A phospholipase A2 family protein and the binder that covers its acidic helix

The surface in question belongs to a phospholipase A2 family protein from Streptococcus halichoeri, and the sequence used here may be one domain of it. Enzymes of this family cut fatty acids from phospholipids. The binder, a small helical protein, covers a patch with two characters: an oily hollow lined by phenylalanine and leucine, and beside it a helix studded with glutamates. A short strand region and a glycine-containing loop border the patch. The structures and the outcomes described below are all computed estimates; none has been measured in a laboratory.

Target sequence: MDKETEVASKYIIHHNNRMYFDFDKAQNDGVSGEALDIGLEIERVSEEHMEGKYTPGTYFRSISIPVYGNYCGPGHSGNNFTLPAIDHLDWGCMQHDQCYKPWSPGENCACNRQLINFIQTNRRWMPSSAIPTANAIKYYFEKVGLIGC

Starting binder sequence: NIGSPHSKAISRASRLIFKIEKLIKKLKKHPSDKILKKINKLIDAAEAEASKMKKKSKKFFAKKVKKLKKKLAKVLNQ

Modelled complex:
Amino acid sequence: MDKETEVASKYIIHHNNRMYFDFDKAQNDGVSGEALDIGLEIERVSEEHMEGKYTPGTYFRSISIPVYGNYCGPGHSGNNFTLPAIDHLDWGCMQHDQCYKPWSPGENCACNRQLINFIQTNRRWMPSSAIPTANAIKYYFEKVGLIGC
Amino acid sequence: NIGSPHSKAISRASRLIFKIEKLIKKLKKHPSDKILKKINKLIDAAEAEASKMKKKSKKFFAKKVKKLKKKLAKVLNQ
């Protein structure tokens, strides 16, 4: 696990099937700005994926919840795969969207593991501005996306 | 304190900052008065959320908004 992501994870609160970041406690404890950014992104990514879970239009891609780029987020598939990925993180999300089968939830464990592994091994090819989001997406799928696998 | 006005302001400001960053990148590629107007509206909203925060959190988010304003100025002067 990324070092700053591990620090931020100590301040994640699970409540109502969501992850919240205890920003005040983390900031008062003197954690780095990078860990604060990751924690805030974990909270955002969790909220937006939960929104997608309760929004049936995301299954049919009639509703898009953009977490990042053109491909990261529930129902967010680059205008039905017509848009280019904006960077290497977004490309990983595009591959995940092509793998993901909403009608076969058990098969999606492999897709979620592939996305986790992609982020783990390819962060160095991502823009520095994407790294907090990449770490947050990986953390979200490790904690939530593999439930029932 | 999940759900407190302070905690909600932090969450909303974080969302606004992310959206502003995305729109500034879009403005750079596709200059548009409509996009610029949206960016300014969201900056105002982010500053309003920051005003609801405790001092230390307000400073953190004010610094982020200042960086976004600098980035916007560079795009407008290209």

On the target, Phe23, Leu36 and Leu40 form the oily part, with Asp24 and Asp37 at its edges. Glu43, Glu47, Glu48 and Glu51 supply the acidic stretch, interrupted by the basic Arg44. The starting binder meets this surface with its first and third helices. Its Phe60 sits in the oily part, Arg15 faces the acidic stretch, and Lys64 pairs with the target's Asp37. Each trial below changes the best design so far.

Trial 1. The mutation S11R, on the binder's first helix, gives a higher predicted affinity than the starting design, so it is carried forward. Ser11 makes a hydrogen bond to the target's Glu43. Arg11 replaces that with a salt bridge to the same glutamate and also lies against it. A positive charge facing an acid is the likely reason for the gain, which comes even though the binder's Ser57 and Phe60 each lose a contact in the oily part.

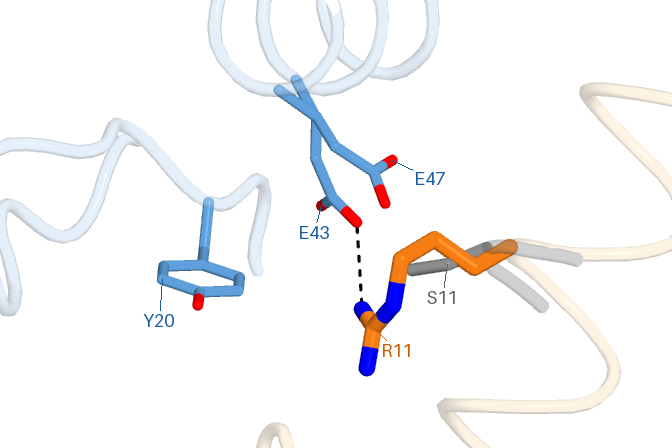
Close-up of S11R, with the old side chain in gray, the new one in orange and the target's Tyr20, Glu43 and Glu47 in blue. Dashes in these pictures mark polar contacts in a single prediction; the text follows the consensus of the predictions, so the two can differ.

Trial 2. G3H + F18S is predicted to strengthen binding, and the pair becomes part of the best design so far. Gly3, in the loop before the first helix, has no steady contact, and His3 only grazes the target's His15 and Tyr20. Further along, Phe18 rests against Arg44 and Tyr68, while Ser18 touches Arg44 and hydrogen-bonds to it. The binder's Arg15 now also forms salt bridges with Glu48 and Glu51. A small polar side chain probably suits the charged Arg44 better than an oily ring does, but the two mutations were not separated.

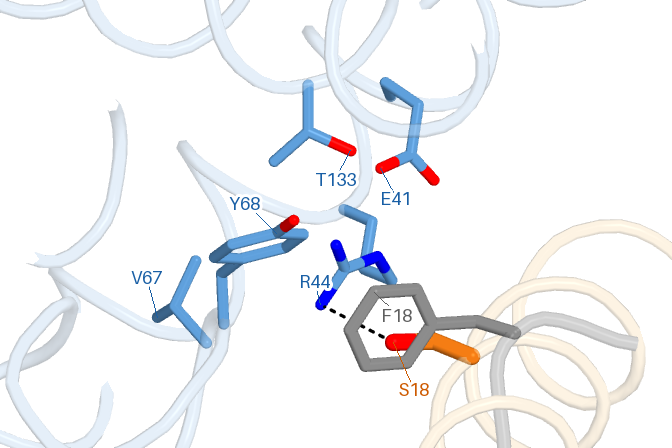
Close-up of F18S beside the target's Arg44, Val67 and Tyr68.

Trial 3. With I2M + R15I, predicted affinity is much lower, and the best design so far stays as it was. Met2 keeps the contacts of Ile2 with the target's His15 and Tyr20. Arg15, on the first helix, holds salt bridges with Glu47, Glu48 and Glu51; Ile15 keeps only the contact with Arg44. The missing charge is the likelier cause, since an oily side chain cannot answer those acids, although Met2 may play some part.

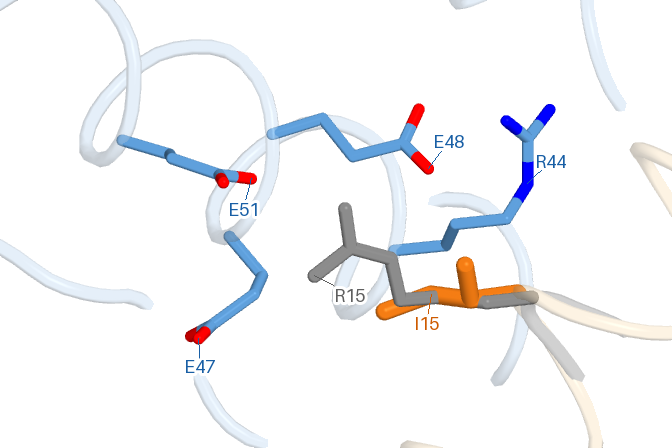
Close-up of R15I beside the target's Arg44, Glu47, Glu48 and Glu51.

Trial 4. K29L + S57A raises predicted affinity, and both mutations are kept. Residue 29, on the first helix, has no steady target contact before or after. Ser57, on the third helix, touches Phe23 and hydrogen-bonds to Asp24. Ala57 still touches Phe23 and gives up the bond to Asp24, while its backbone now hydrogen-bonds to Gln27. A small nonpolar residue may fit well beside Phe23, but the contacts do not settle which mutation brings the gain.

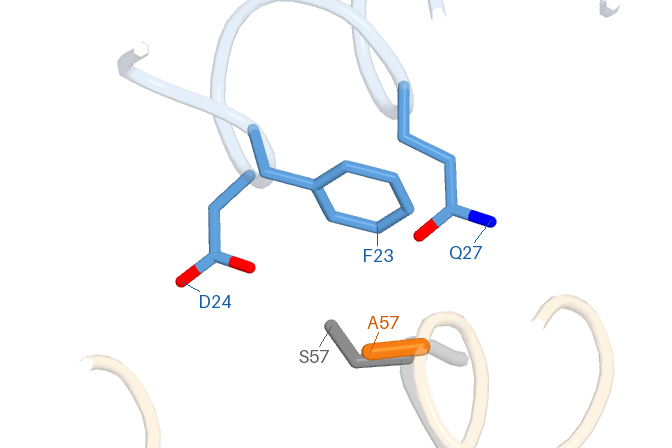
Close-up of S57A beside the target's Phe23, Asp24 and Gln27.

Trial 5. R11K is predicted to weaken binding severely, so Arg11 stays. In the best design so far, Arg11 lies against the target's Tyr20 and Glu43 and forms a salt bridge with Glu43, despite having the basic Arg18 nearby. Lys11 pairs with Glu47 instead and touches neither Tyr20 nor Glu43. Elsewhere, the binder's Ile2 loses His15 and Tyr20, and Lys54 loses its salt bridge with Asp24. Since the charge is unchanged, the larger head group of arginine probably matters here.

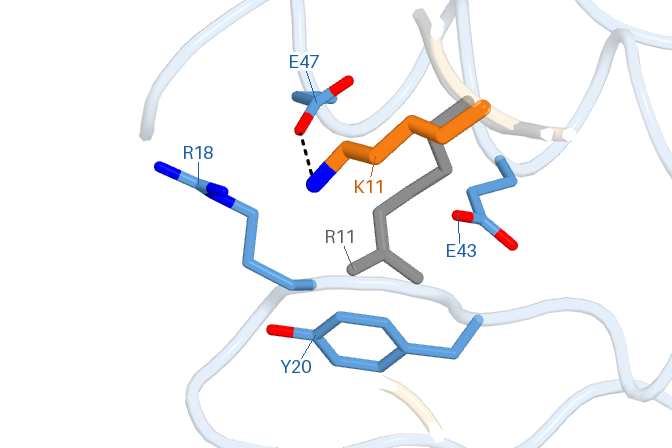
Close-up of R11K beside the target's Arg18, Tyr20, Glu43 and Glu47.

Trial 6. K64E, on the third helix, brings a large drop in predicted affinity and is not kept. Lys64 forms a salt bridge with the target's Asp37. Glu64 sets a second negative charge near that aspartate, and repulsion is the natural explanation. The binder's Lys54 also loses its salt bridge with Asp24, and Phe61 comes away from Leu40.

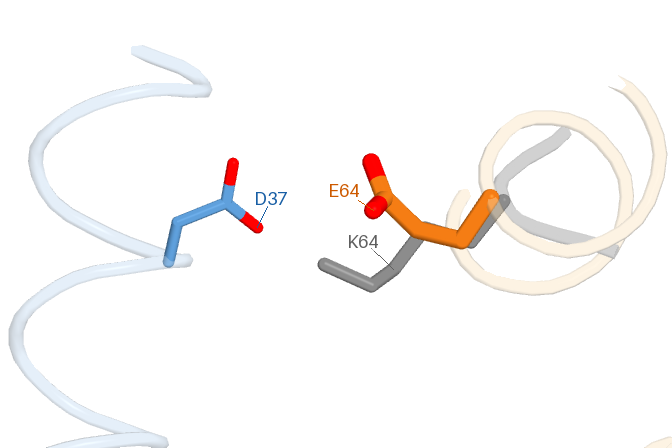
Close-up of K64E beside the target's Asp37.

Trial 7. For R11S + F60W, the predicted affinity is lower than that of the best design so far, which remains in place. Ser11 goes back to a hydrogen bond with Glu43, without the salt bridge or the contact with Tyr20. Trp60, on the third helix, keeps Phe60's contacts with Phe23, Leu36 and Leu40 and adds Asp37. The binder's Lys25 and Lys54 lose their bonds to Tyr68 and Asp24. Losing the charge at position 11 plausibly hurts, but this pair alone cannot show how much is due to the tryptophan.

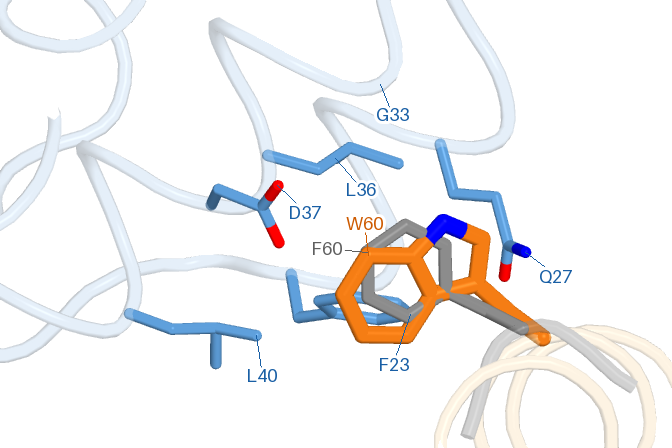
Close-up of F60W beside the target's Phe23, Leu36, Asp37 and Leu40.

Trial 8. F60W by itself is also predicted to weaken binding, and Phe60 stays. The contacts hardly explain it: Trp60 still touches Phe23, Leu36 and Leu40, and it reaches Asp37 as well. The one recorded loss is the hydrogen bond between the binder's Lys25 and the target's Tyr68. Perhaps the larger ring system fits this pocket less comfortably, so that more contact does not mean a better fit.

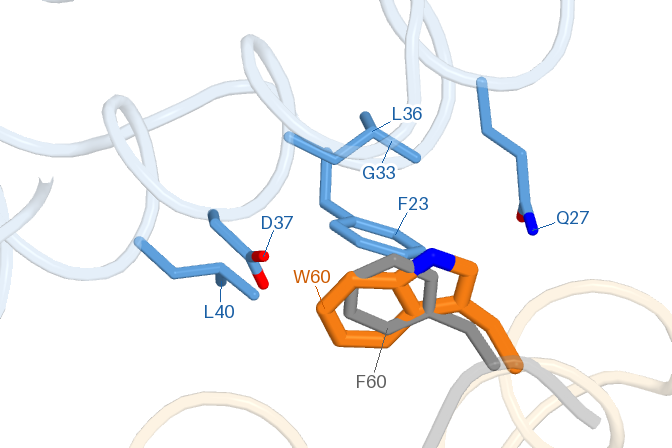
Close-up of F60W, made alone, beside the target's Phe23, Leu36, Asp37 and Leu40.

Trial 9. R15K + K54R lowers predicted affinity, leaving the best design so far unchanged. Lys15 keeps salt bridges with Glu47 and Glu51, but its link to Glu48 weakens to simple contact. Arg54, in the loop before the third helix, holds the same salt bridge with Asp24 that Lys54 did. The change at position 15 is therefore the likelier cause, perhaps because lysine's smaller head group serves fewer of the clustered acids, though the pair leaves this open.

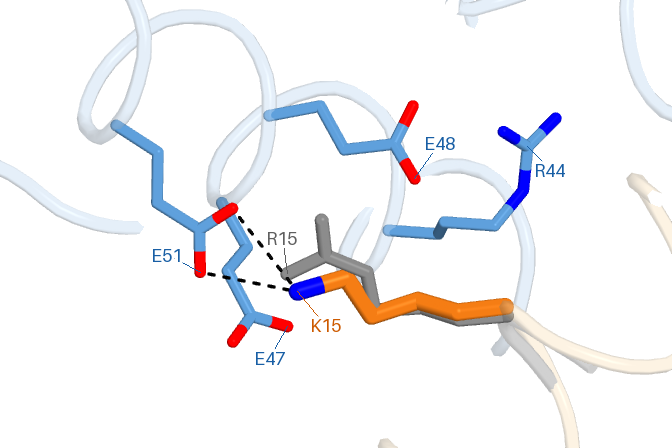
Close-up of R15K beside the target's Arg44, Glu47, Glu48 and Glu51.

Trial 10. S14I + F60I is predicted to weaken binding greatly, and neither mutation is kept. Ser14, on the first helix, only brushes Leu40 and Arg44; Ile14 makes firmer contact with both. Ile60, however, holds on to Phe23 alone and loses Leu36 and Leu40. Hydrogen bonds from the binder's Lys56 and from the backbone of Ala57 disappear too. The smaller, non-aromatic side chain at position 60 probably fills the oily hollow poorly, but Ile14 could also contribute.

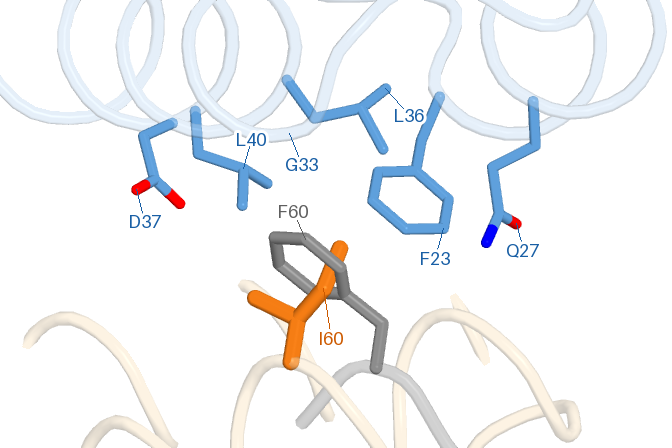
Close-up of F60I beside the target's Phe23, Leu36 and Leu40.

Trial 11. H6K + R15H leads to a far lower predicted affinity, and the best design so far stands. His6, near the start of the first helix, touches Asp24 and hydrogen-bonds to it; Lys6 finds no steady contact. His15 offers hydrogen bonds to Glu47 and Glu48 in place of arginine's salt bridges, and loses Glu51. Both sites give up polar links to acids, which may explain the fall, but their shares cannot be told apart.

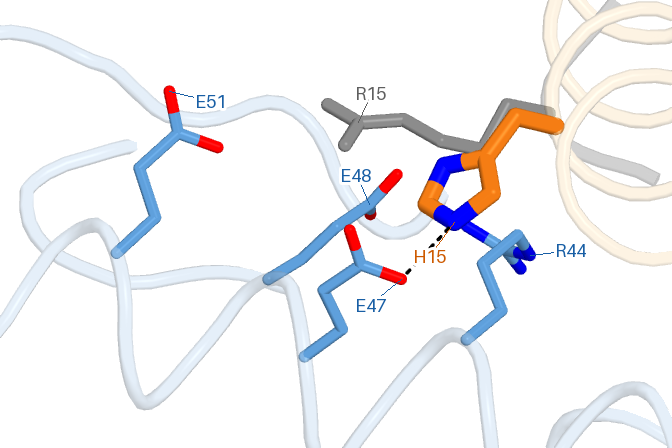
Close-up of R15H beside the target's Arg44, Glu47, Glu48 and Glu51.

Trial 12. K22T leaves predicted affinity essentially unchanged and is not carried forward. Lys22, on the first helix, hydrogen-bonds to the backbone of the target's Gly69, whereas Thr22 simply rests against that glycine. The binder's Lys25 and Lys26 pick up hydrogen bonds to Ser129 and Asn70, while Lys54 loses its salt bridge with Asp24. These gains and losses may roughly cancel.

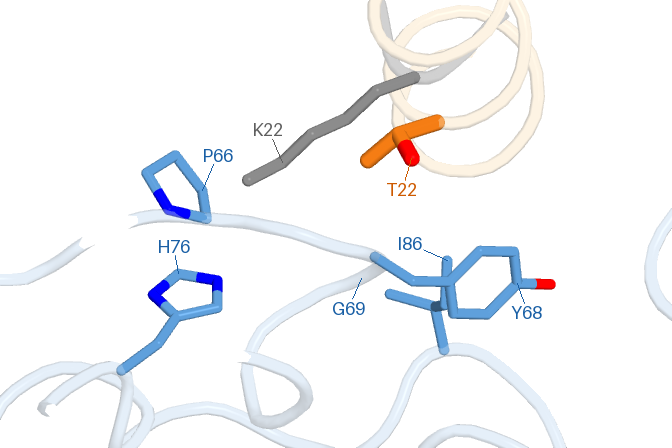
Close-up of K22T beside the target's Pro66, Tyr68 and Gly69.

Trial 13. K25Y + K54R makes next to no difference to predicted affinity, so the best design so far is retained. Lys25, on the first helix, hydrogen-bonds to the target's Tyr68; Tyr25 gives that up and lies against Ile86. Arg54 preserves the salt bridge with Asp24. An oily contact may be standing in for a polar one at position 25.

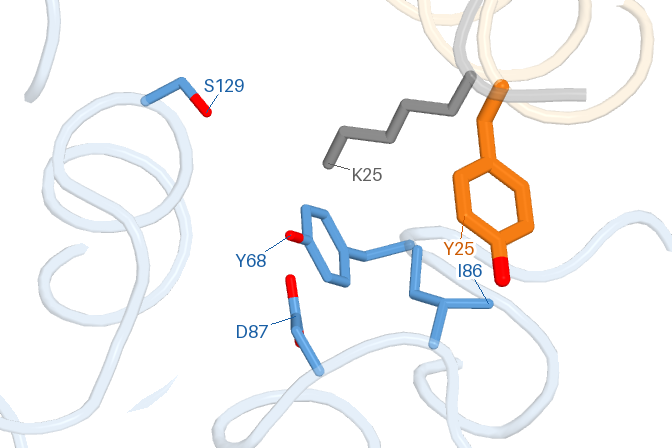
Close-up of K25Y beside the target's Tyr68, Ile86 and Ser129.

Trial 14. A57L + F60W is predicted to weaken binding drastically, and both are dropped. Ala57 touches Phe23 and its backbone hydrogen-bonds to Gln27, next to Phe60 in the oily hollow. With the two larger side chains, the model no longer places the binder reliably, so the new contacts cannot be read. F60W alone costs less than this, which suggests that the bulk of Leu57 adds to the harm.

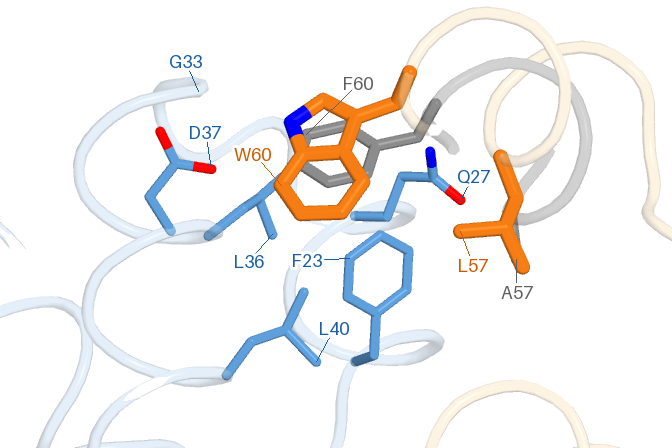
Close-up of A57L and F60W beside the target's Phe23, Gln27, Leu36 and Leu40.

Trial 15. I2V + K22E gives a lower predicted affinity, and the best design so far is unaltered. Val2, in the loop before the first helix, still touches Tyr20 but loses His15. Glu22 loses the hydrogen bond to Gly69's backbone and only skims that residue. The binder's Lys54 also parts from Asp24. Either the shorter side chain at position 2 or the reversed charge at position 22 could be responsible.

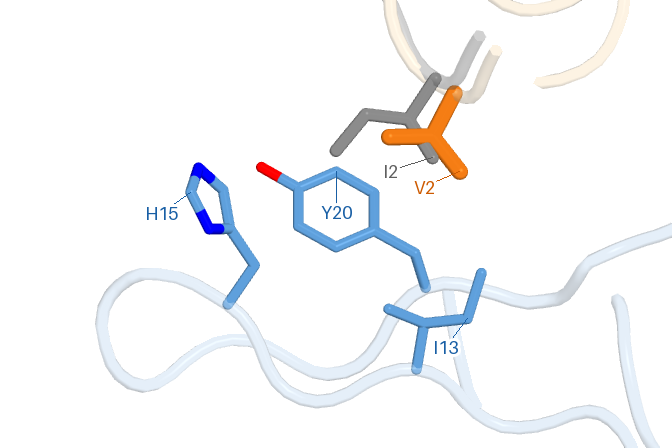
Close-up of I2V beside the target's Ile13, His15 and Tyr20.

Trial 16. F60I, now on its own, is predicted to weaken binding, and Phe60 remains. Ile60 touches Phe23 and Gln27 but no longer reaches Leu36 or Leu40, and the hydrogen bond from Ala57's backbone to Gln27 is lost. Isoleucine is oily enough for the site, so its smaller size and lack of an aromatic ring are the likely shortcomings.

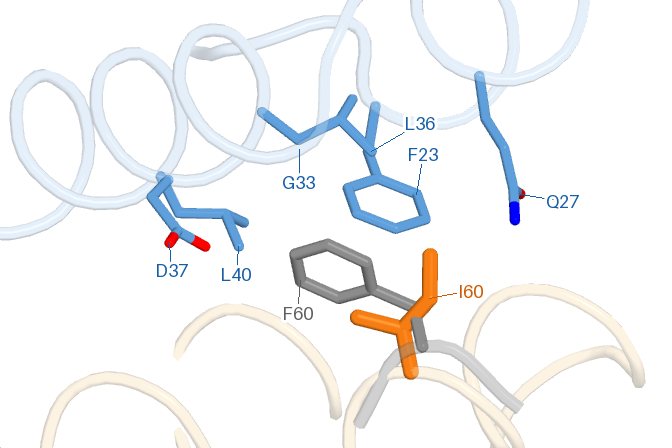
Close-up of F60I, made alone, beside the target's Phe23, Gln27, Leu36 and Leu40.

Trial 17. K25M is predicted to bind about as well as the best design so far, which is left as it is. Met25 trades the hydrogen bond to Tyr68 for contact with Ile86. That oily contact probably makes up for the lost polar one.

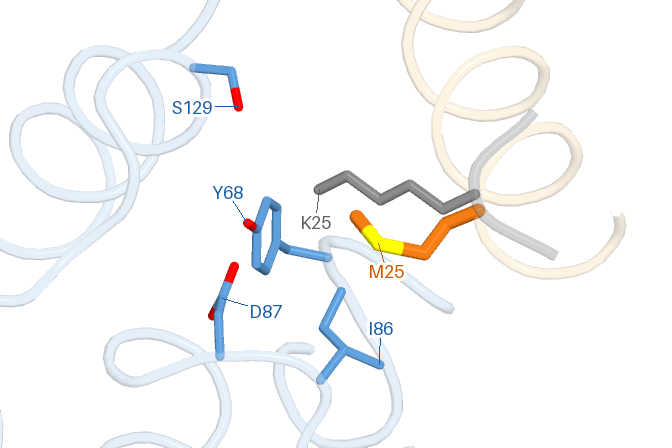
Close-up of K25M beside the target's Tyr68, Ile86 and Ser129.

Trial 18. S18V + K64L reduces predicted affinity, and neither mutation is taken up. Val18 still touches Arg44 but cannot hydrogen-bond to it through its side chain. Leu64 has no steady contact, so the salt bridge with Asp37 is gone. The binder's Lys22, Lys25 and Lys54 lose their polar links as well. Removing polar and charged partners probably costs binding, though the two sites are not separated.

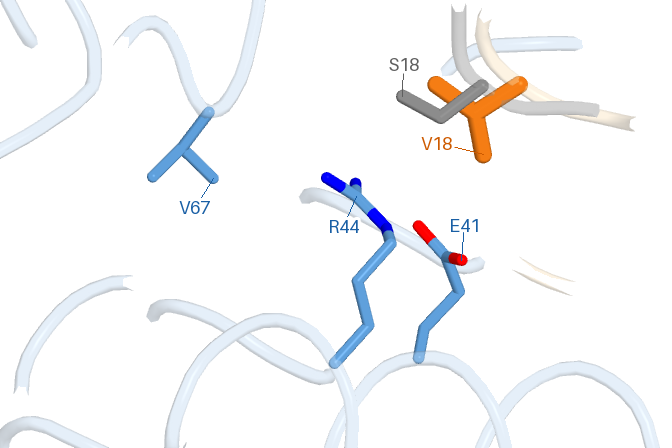
Close-up of S18V beside the target's Arg44 and Val67.

The overall best is therefore the design reached in trial 4, which carries G3H + S11R + F18S + K29L + S57A. Its predicted affinity is far higher than that of the starting design, and its modelled interface is a confident one.

Best binder sequence: NIHSPHSKAIRRASRLISKIEKLIKKLKLHPSDKILKKINKLIDAAEAEASKMKKKAKKFFAKKVKKLKKKLAKVLNQ

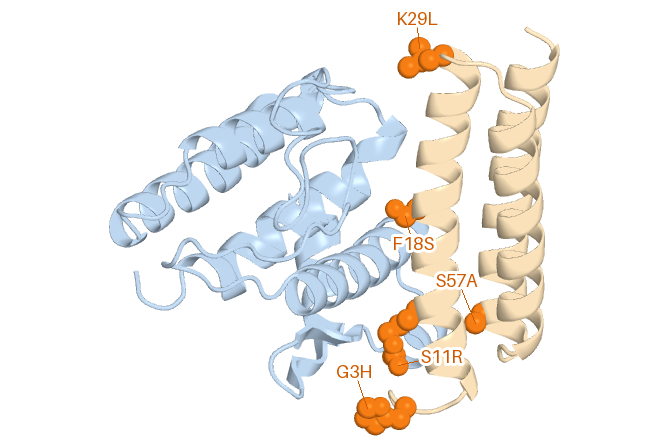
The whole complex, with the target in pale blue, the binder in pale orange and the side chains that differ from the start as orange spheres.

What does this target want from a binder? The predictions favor positive charge against its acids, placed with some precision. Position 11 is the clearest case: arginine beats both serine and lysine there. Arginine also looks best at position 15, facing the glutamates, although isoleucine, lysine and histidine were each tried only alongside another mutation. Position 64 should stay basic to pair with Asp37. Glutamate there is heavily penalized, and leucine appeared only in a losing pair.

In the oily hollow, position 60 favors phenylalanine, since tryptophan and isoleucine each do worse alone. Beside it, position 57 seems to need something small such as alanine; leucine is best avoided, though it was tested only with tryptophan at 60. Position 18 appears to prefer a small polar residue near Arg44, and His6 is worth keeping for Asp24, but both rest on paired mutations.

The rim is more forgiving. Position 25 tolerates lysine, methionine and probably tyrosine, and position 22 accepts threonine as readily as lysine. What the predictions warn against most is negative charge near Asp37, the loss of arginine near the glutamates, and extra bulk in the hollow, even where it adds contact.